# Mutating a minibinder against a GIY-YIG domain-containing protein

The target is a GIY-YIG domain-containing protein from candidate phyla bacteria, and the sequence used here may be just one domain of it.

Target sequence: MFYYVYVLQSEYAKELYIGYTADLPKRVKEHNQGVSISTKRYMPWKLIHYESFLNEADAMRRERYLKTNQGCRLLQRMLKEYLYVKGRNASRTFTTRGPGKLYET

Starting minibinder, 82 residues: SDSPEERERREAALKIAEAAARKVVELIEKLKAEGMSSEELYRIYSAALVKLKEFGDANKLTDEQMNRIVNIMREAYNIAFN

The predicted pose of the binder on its target:
Amino acid sequence: MFYYVYVLQSEYAKELYIGYTADLPKRVKEHNQGVSISTKRYMPWKLIHYESFLNEADAMRRERYLKTNQGCRLLQRMLKEYLYVKGRNASRTFTTRGPGKLYET
Amino acid sequence: SDSPEERERREAALKIAEAAARKVVELIEKLKAEGMSSEELYRIYSAALVKLKEFGDANKLTDEQMNRIVNIMREAYNIAFN
């Protein structure tokens, strides 16, 4: 059984959401059905990145890191080409939100 | 201190958005029956929801009014993926 750390991009606002789950398809559906108050405001969500881990603690540690300023900068480098295309139609910066997420202007 | 005219305009805009959302539900239903993939249905759904939310913002719909639009669009999402 794998655990997934995932990154969602709002199609409505310049927001990223980061979480982890054992059931990625189900969790993405839940976010897009407005079940989670923390993500309902910026629906709809697109899954843009995920990582898989056999050990849950490794997934949890990765999720915590990606929610930091350094983790957010890493995501921007890892997804540089995807975010460059989106930037042609919008601002080049992202604001990240979620429990404990730092604001990025 | 919201005027009756402003409330009336918001309600008219809301009715337009709700009607548009219901047409999206009908479109998604038809396209799914015609065999369109879930990925393509999601793209239509998400583009429509973004435009409806932008319309609601431009007409200063309340959070409650916006939620009514989102609830209709949840039906479109459920048809596309369930």

The target site is mostly loop: E11, Y12, G34 and the stretch K40, R41, Y42, M43, P44. Helical residues V28, K29, N32 and Q33 and strand residues W45 and K46 complete it. The binder meets this surface with helices 2 and 3.

All structures and binding effects here are computed, not measured. Each step mutates the running best, which is initially the starting design.

## Step 1: K53Y, D57I, N67Y

The predicted outcome of K53Y, D57I and N67Y is a large loss of binding. In the starting binder, K53 hydrogen-bonds to the backbone of target R41 and M43, D57 to target Y12, and N67 to target K40. The variant has no reliable bound model. Disruption of these polar contacts is a likely cause, though the three effects cannot be separated.

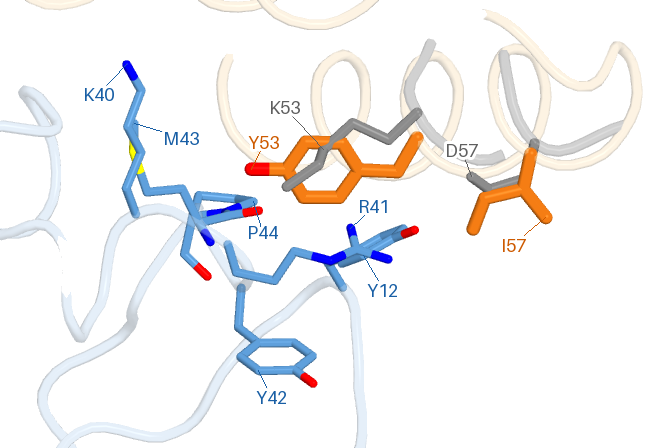
K53Y and D57I near target Y12, R41 and M43, with old side chains gray, new ones orange and target residues blue. Here and below, any dashes link polar atoms that lie close in one sampled model; a bond that most other predictions lack is treated as absent in the text.

## Step 2: D57L, N67Q, V70L

Relative to the running best, D57L, N67Q and V70L are predicted to disfavor complex formation. Leucine cannot reproduce the hydrogen bond from binder D57 to target Y12, and the other mutations lengthen helix 3 side chains that already reach target K40 and M43. Any of these could contribute, but the variant's placement is uncertain.

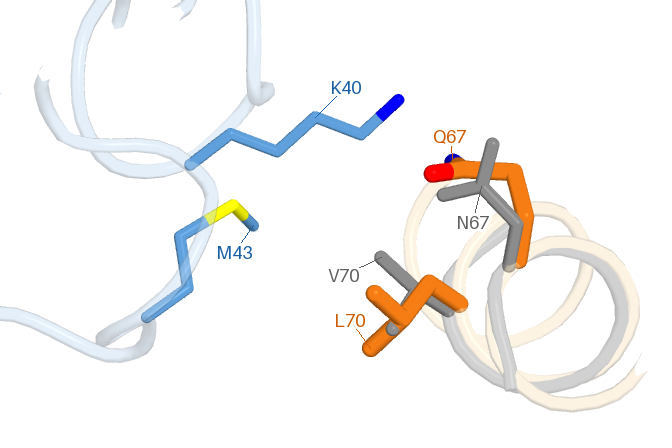
V70L and N67Q beside target K40 and M43.

## Step 3: Y45A

If the binder takes Y45A, it is expected to bind about as strongly as before. Binder Y45, on helix 2, only grazes target N32, M43 and P44, and alanine makes no lasting contact. Binder Y42 gains a hydrogen bond and packing with target N32, binder V70 reaches target K40, and binder Y77 leaves target Q33. The tyrosine apparently contributes little that small adjustments cannot replace. The starting design remains the running best.

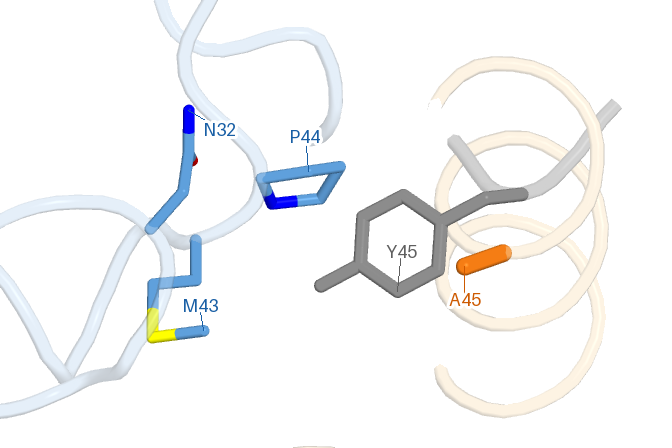
Y45A with target N32, M43 and P44.

## Step 4: Y42L, L49F, V50I

With Y42L, L49F and V50I in place, modelled engagement of the target is worse than for the running best. On helix 2, binder Y42 hydrogen-bonds to the backbone of target W45, while binder L49 and V50 together cover target E11, Y12, M43 and P44. No dependable arrangement emerges for the variant. Loss of the tyrosine hydroxyl and crowding around the proline are both possible causes.

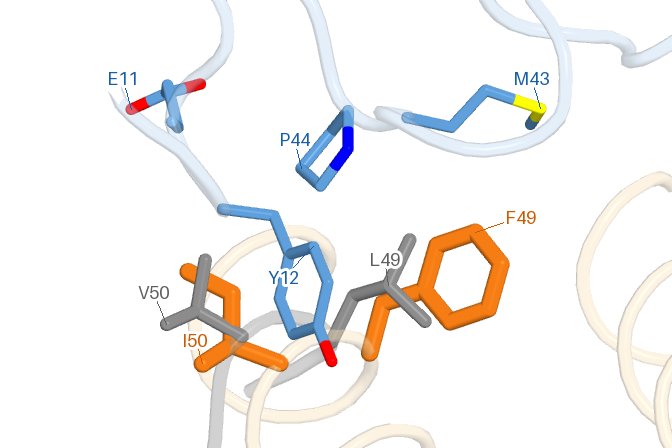
V50I and L49F near target E11, Y12, M43 and P44.

## Step 5: R74Q, N78D, F81R

Carrying R74Q, N78D and F81R, the binder is predicted to bind worse than the running best. On helix 3, binder R74 and N78 hydrogen-bond to target Q33, and the backbone of binder F81 bonds to target K29. The new contacts are unresolved. The mutations may weaken the hold on target Q33, and the new arginine may bring positive charge too near target K29.

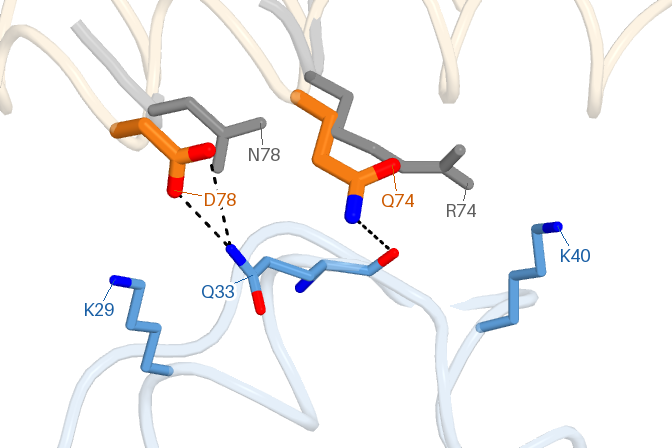
R74Q and N78D with target K29, Q33 and K40.

## Step 6: S46D

S46D appears strongly detrimental to predicted binding. Binder S46 is a small helix 2 residue resting against target P44, and with aspartate the complex cannot be modelled with confidence. A carboxylate is costly to bury against a proline ring and may also repel nearby target E11, so this position seems to suit something small and neutral.

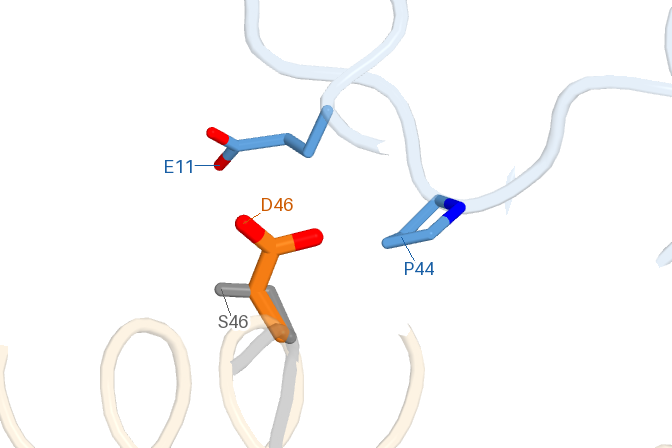
S46D beside target E11 and P44.

## Step 7: V70H

The computed outcome of V70H is a loss of binding. Binder V70, on helix 3, makes a nonpolar contact with target M43. Where the histidine would lie is unclear, but its larger, more polar ring is plausibly a poorer partner for the methionine.

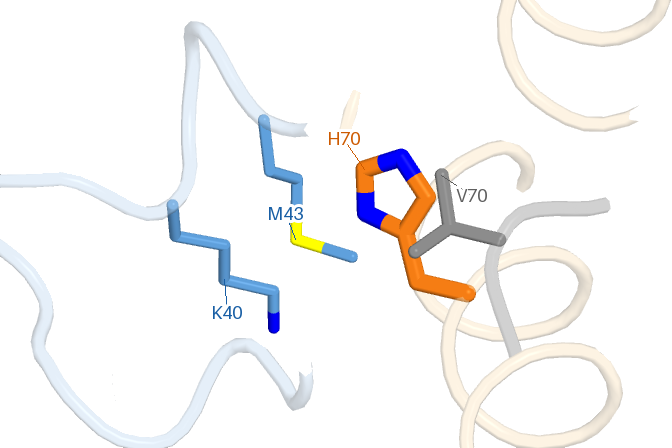
V70H near target K40 and M43.

## Step 8: S46D, L49F, R74T

Relative to the running best, S46D, L49F and R74T are predicted to disfavor complex formation heavily. The original side chains touch target P44, target M43 and P44, and the backbone of target Q33, respectively. The variant has no trustworthy bound geometry. S46D alone causes a large predicted loss in step 6, so this result says little about its companions.

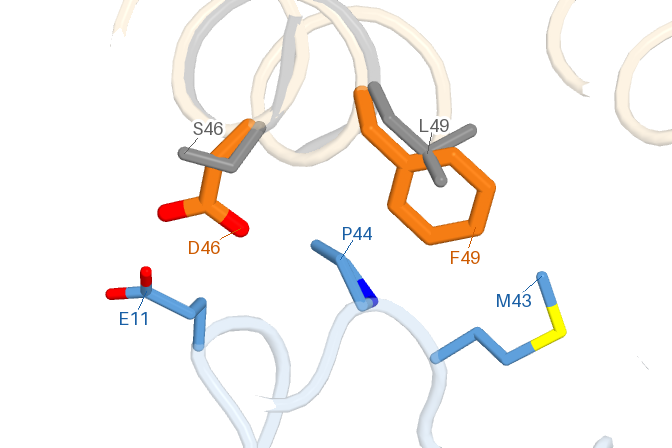
L49F and S46D with target E11, M43 and P44.

## Step 9: D57A

If the binder takes D57A, it is expected to bind less strongly. Alanine removes the helix 2 carboxylate that hydrogen-bonds to target Y12, and the binding mode becomes uncertain. Since alanine is unlikely to clash, the loss suggests that the polar contact itself matters. Its removal may also contribute in steps 1 and 2.

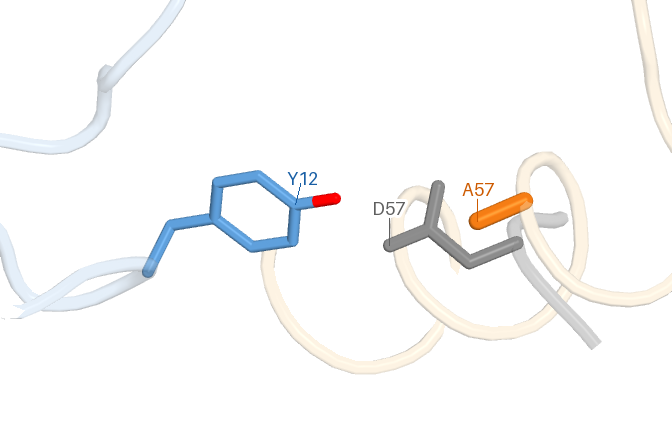
D57A beside target Y12.

## Step 10: Y42K, L49F, R74Q

With Y42K, L49F and R74Q in place, predicted engagement of the target is worse than for the running best. Binder Y42 and R74 hydrogen-bond to the target backbone at W45 and Q33, and binder L49 lies against target M43 and P44. Backbone bonds demand the proper reach and direction, which lysine and glutamine may lack here. Without a reliable model, the cause stays open.

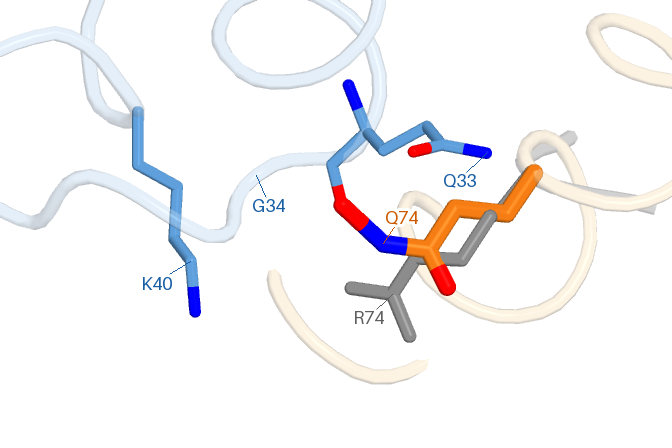
R74Q near target Q33, G34 and K40.

## Step 11: Y77E, N78Q

Carrying Y77E and N78Q, the binder is computed to bind far worse than the running best. Binder Y77, on helix 3, lies across target K29, N32 and Q33, and binder N78 hydrogen-bonds to that same glutamine. The variant settles into no clear position. Glutamate presumably forfeits the ring's broad packing, while the longer amide may misalign the bond. Neither effect is isolated.

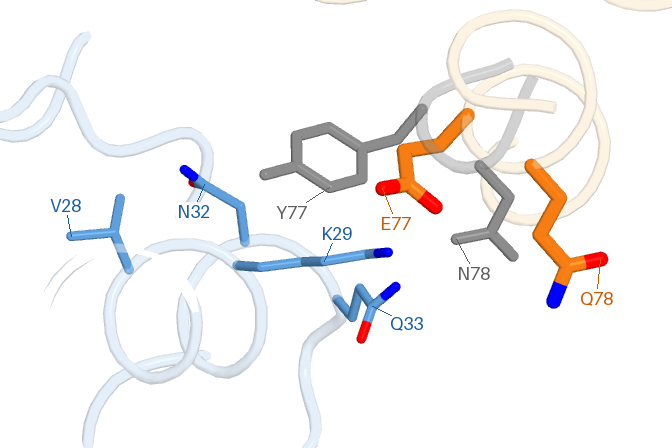
Y77E and N78Q with target V28, K29, N32 and Q33.

## Step 12: L49F, D63E

The pair L49F and D63E appears beneficial to predicted binding, and the variant becomes the running best. Binder F49 covers target M43 and P44 as leucine does, but with an aromatic face, which often pairs well with methionine and proline. Binder position 63, on helix 3, makes no sustained target contact before or after.

The neighbors adjust. Binder Y45 settles onto target P44, binder S46 and V50 leave that proline, and the serine meets target E11. Binder Y77 loses target Q33. L49F is the likelier contributor, although it is not tested alone. If so, the losses in steps 4, 8 and 10 probably stem from the mutations accompanying it.

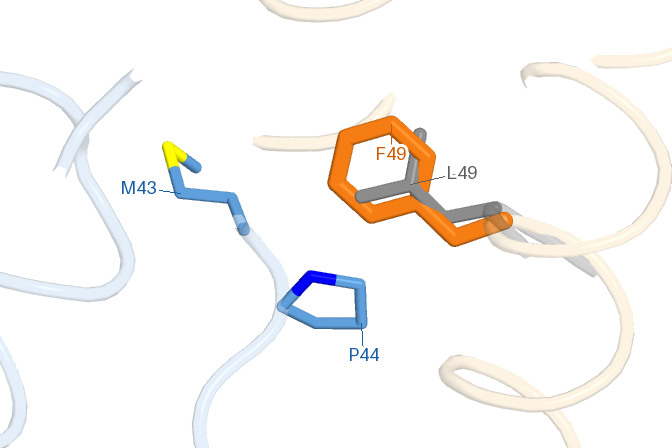
L49F beside target M43 and P44.

## Step 13: K53Y

The predicted outcome of K53Y is a large loss of binding. Binder K53, on helix 2, lies along target Y12 and hydrogen-bonds to the backbone of target R41 and M43. The tyrosine variant cannot be placed reliably. A rigid ring probably cannot replace a slender chain whose ammonium tip reaches backbone carbonyls. This mutation could by itself explain step 1.

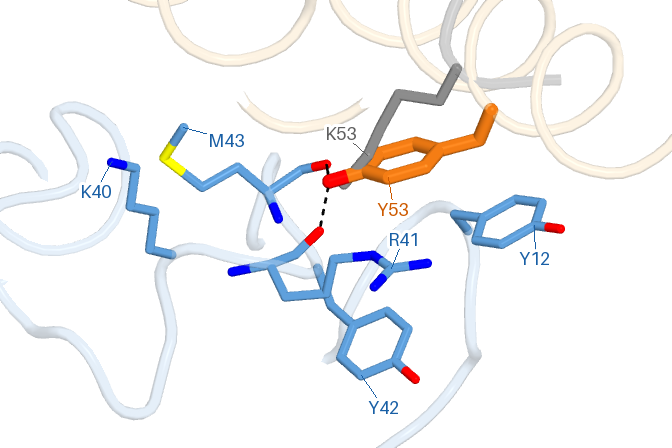
K53Y with target Y12, K40, R41, Y42 and M43.

## Step 14: S46W

Relative to the running best, S46W is predicted to disfavor complex formation sharply. Binder S46 now rests against target E11, and tryptophan there yields no convincing complex. The indole is uncharged, so limited space is the simplest inference that fits both this result and S46D.

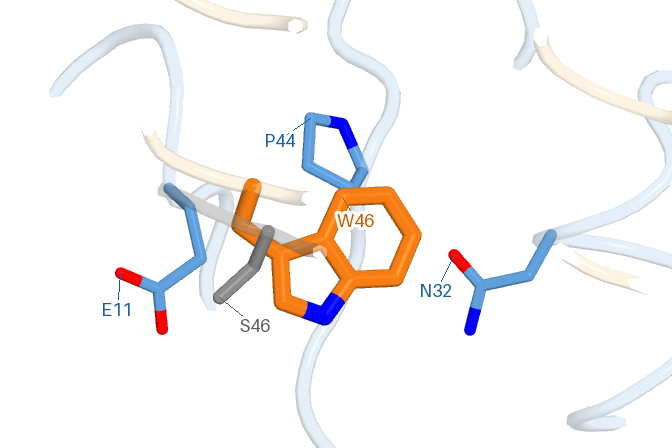
S46W near target E11, N32 and P44.

## Step 15: Y45W

If the binder takes Y45W, it is expected to bind more strongly. Binder Y45 contacts target P44, whereas the larger tryptophan spans target P44 and N32. Binder S46 returns from target E11 to P44, binder V50 regains that proline, and binder Y77 regains target Q33. Together with the neutral Y45A result in the starting design, this suggests that tyrosine underuses a space the indole can fill. Y45W joins the running best.

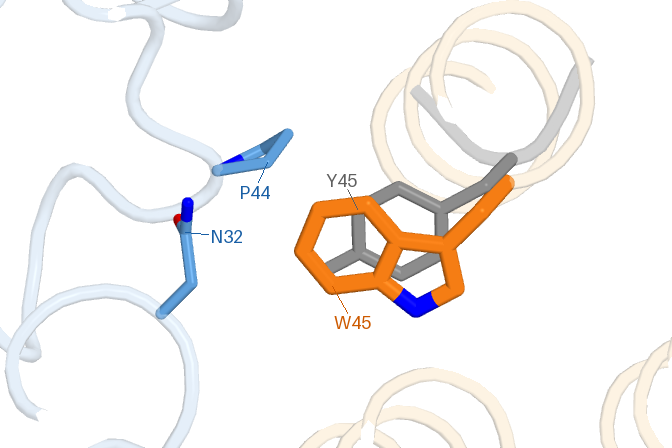
Y45W beside target N32 and P44.

## Step 16: E34Q, E54R, N67D

With E34Q, E54R and N67D in place, modelled engagement of the target is better than for the running best. Binder E54, on helix 2, has no stable target contact, but arginine there lies against target Y12 and hydrogen-bonds to its backbone. Binder N67 by now only brushes target K40, whereas aspartate forms a salt bridge with it. Binder position 34, on helix 1, stays out of the interface.

A hydrogen bond from binder Y42 to the backbone of target K46 is lost. The new contacts plausibly outweigh it, though their shares are unknown. All three mutations carry forward.

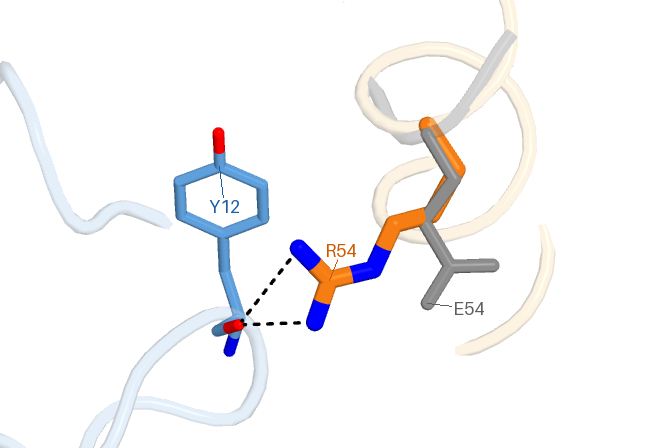
E54R with target Y12.

## Step 17: W45Q, F49R

Carrying W45Q and F49R, the binder is predicted to bind far worse than the running best. Binder W45 and F49 together cover target N32, M43 and P44, and their replacements leave the bound geometry undetermined. Polar and charged side chains probably make poor partners for the methionine and proline. Neither mutation is kept.

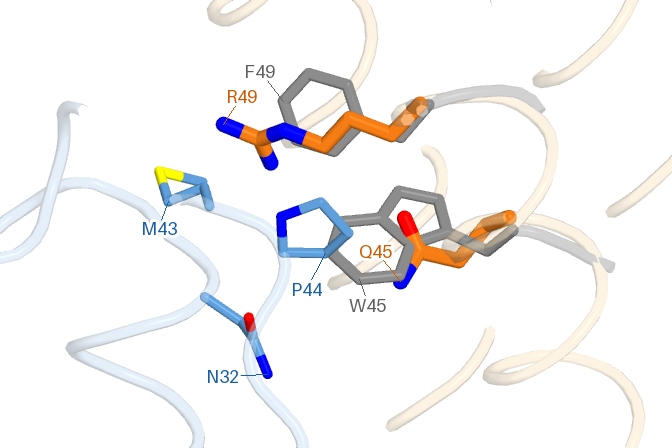
F49R and W45Q near target N32, M43 and P44.

## The overall best design

The best design comes from step 16 and carries E34Q, Y45W, L49F, E54R, D63E and N67D. Its predicted binding is far better than that of the start, and its interface is modelled with confidence.

Final sequence: SDSPEERERREAALKIAEAAARKVVELIEKLKAQGMSSEELYRIWSAAFVKLKRFGDANKLTEEQMDRIVNIMREAYNIAFN

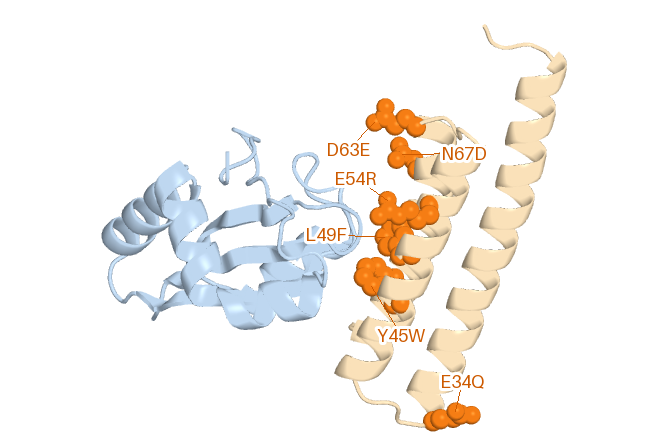
The whole final complex, with the target pale blue, the binder pale orange and side chains that differ from the start as orange spheres.

## What this target wants from a binder

The predictions favor nonpolar cover over target M43 and P44: aromatic rings at binder positions 45 and 49, with compact valines retained at 50 and 70. Tryptophan at 45 is the only gain isolated by a single mutation. Binder position 46 does best staying small, as both aspartate and tryptophan bring large predicted losses.

Around this patch, the predictions favor well-placed polar groups. Single mutations support keeping binder K53 for the target loop backbone and binder D57 for target Y12. Binder R54 against target Y12 and binder D67 opposite target K40 are favored as part of a combined change.

Binder Y42 holds the target strand, while binder R74, Y77, N78 and F81 line the target helix. Keeping them is favored, though the evidence comes only from grouped mutations. Binder Q34 and E63 have no demonstrated role.

The predictions argue against bulk or negative charge at binder position 46, tyrosine at 53, loss of the carboxylate at 57 and histidine at 70. They also disfavor combinations that trade the interface's aromatic rings for polar or charged side chains.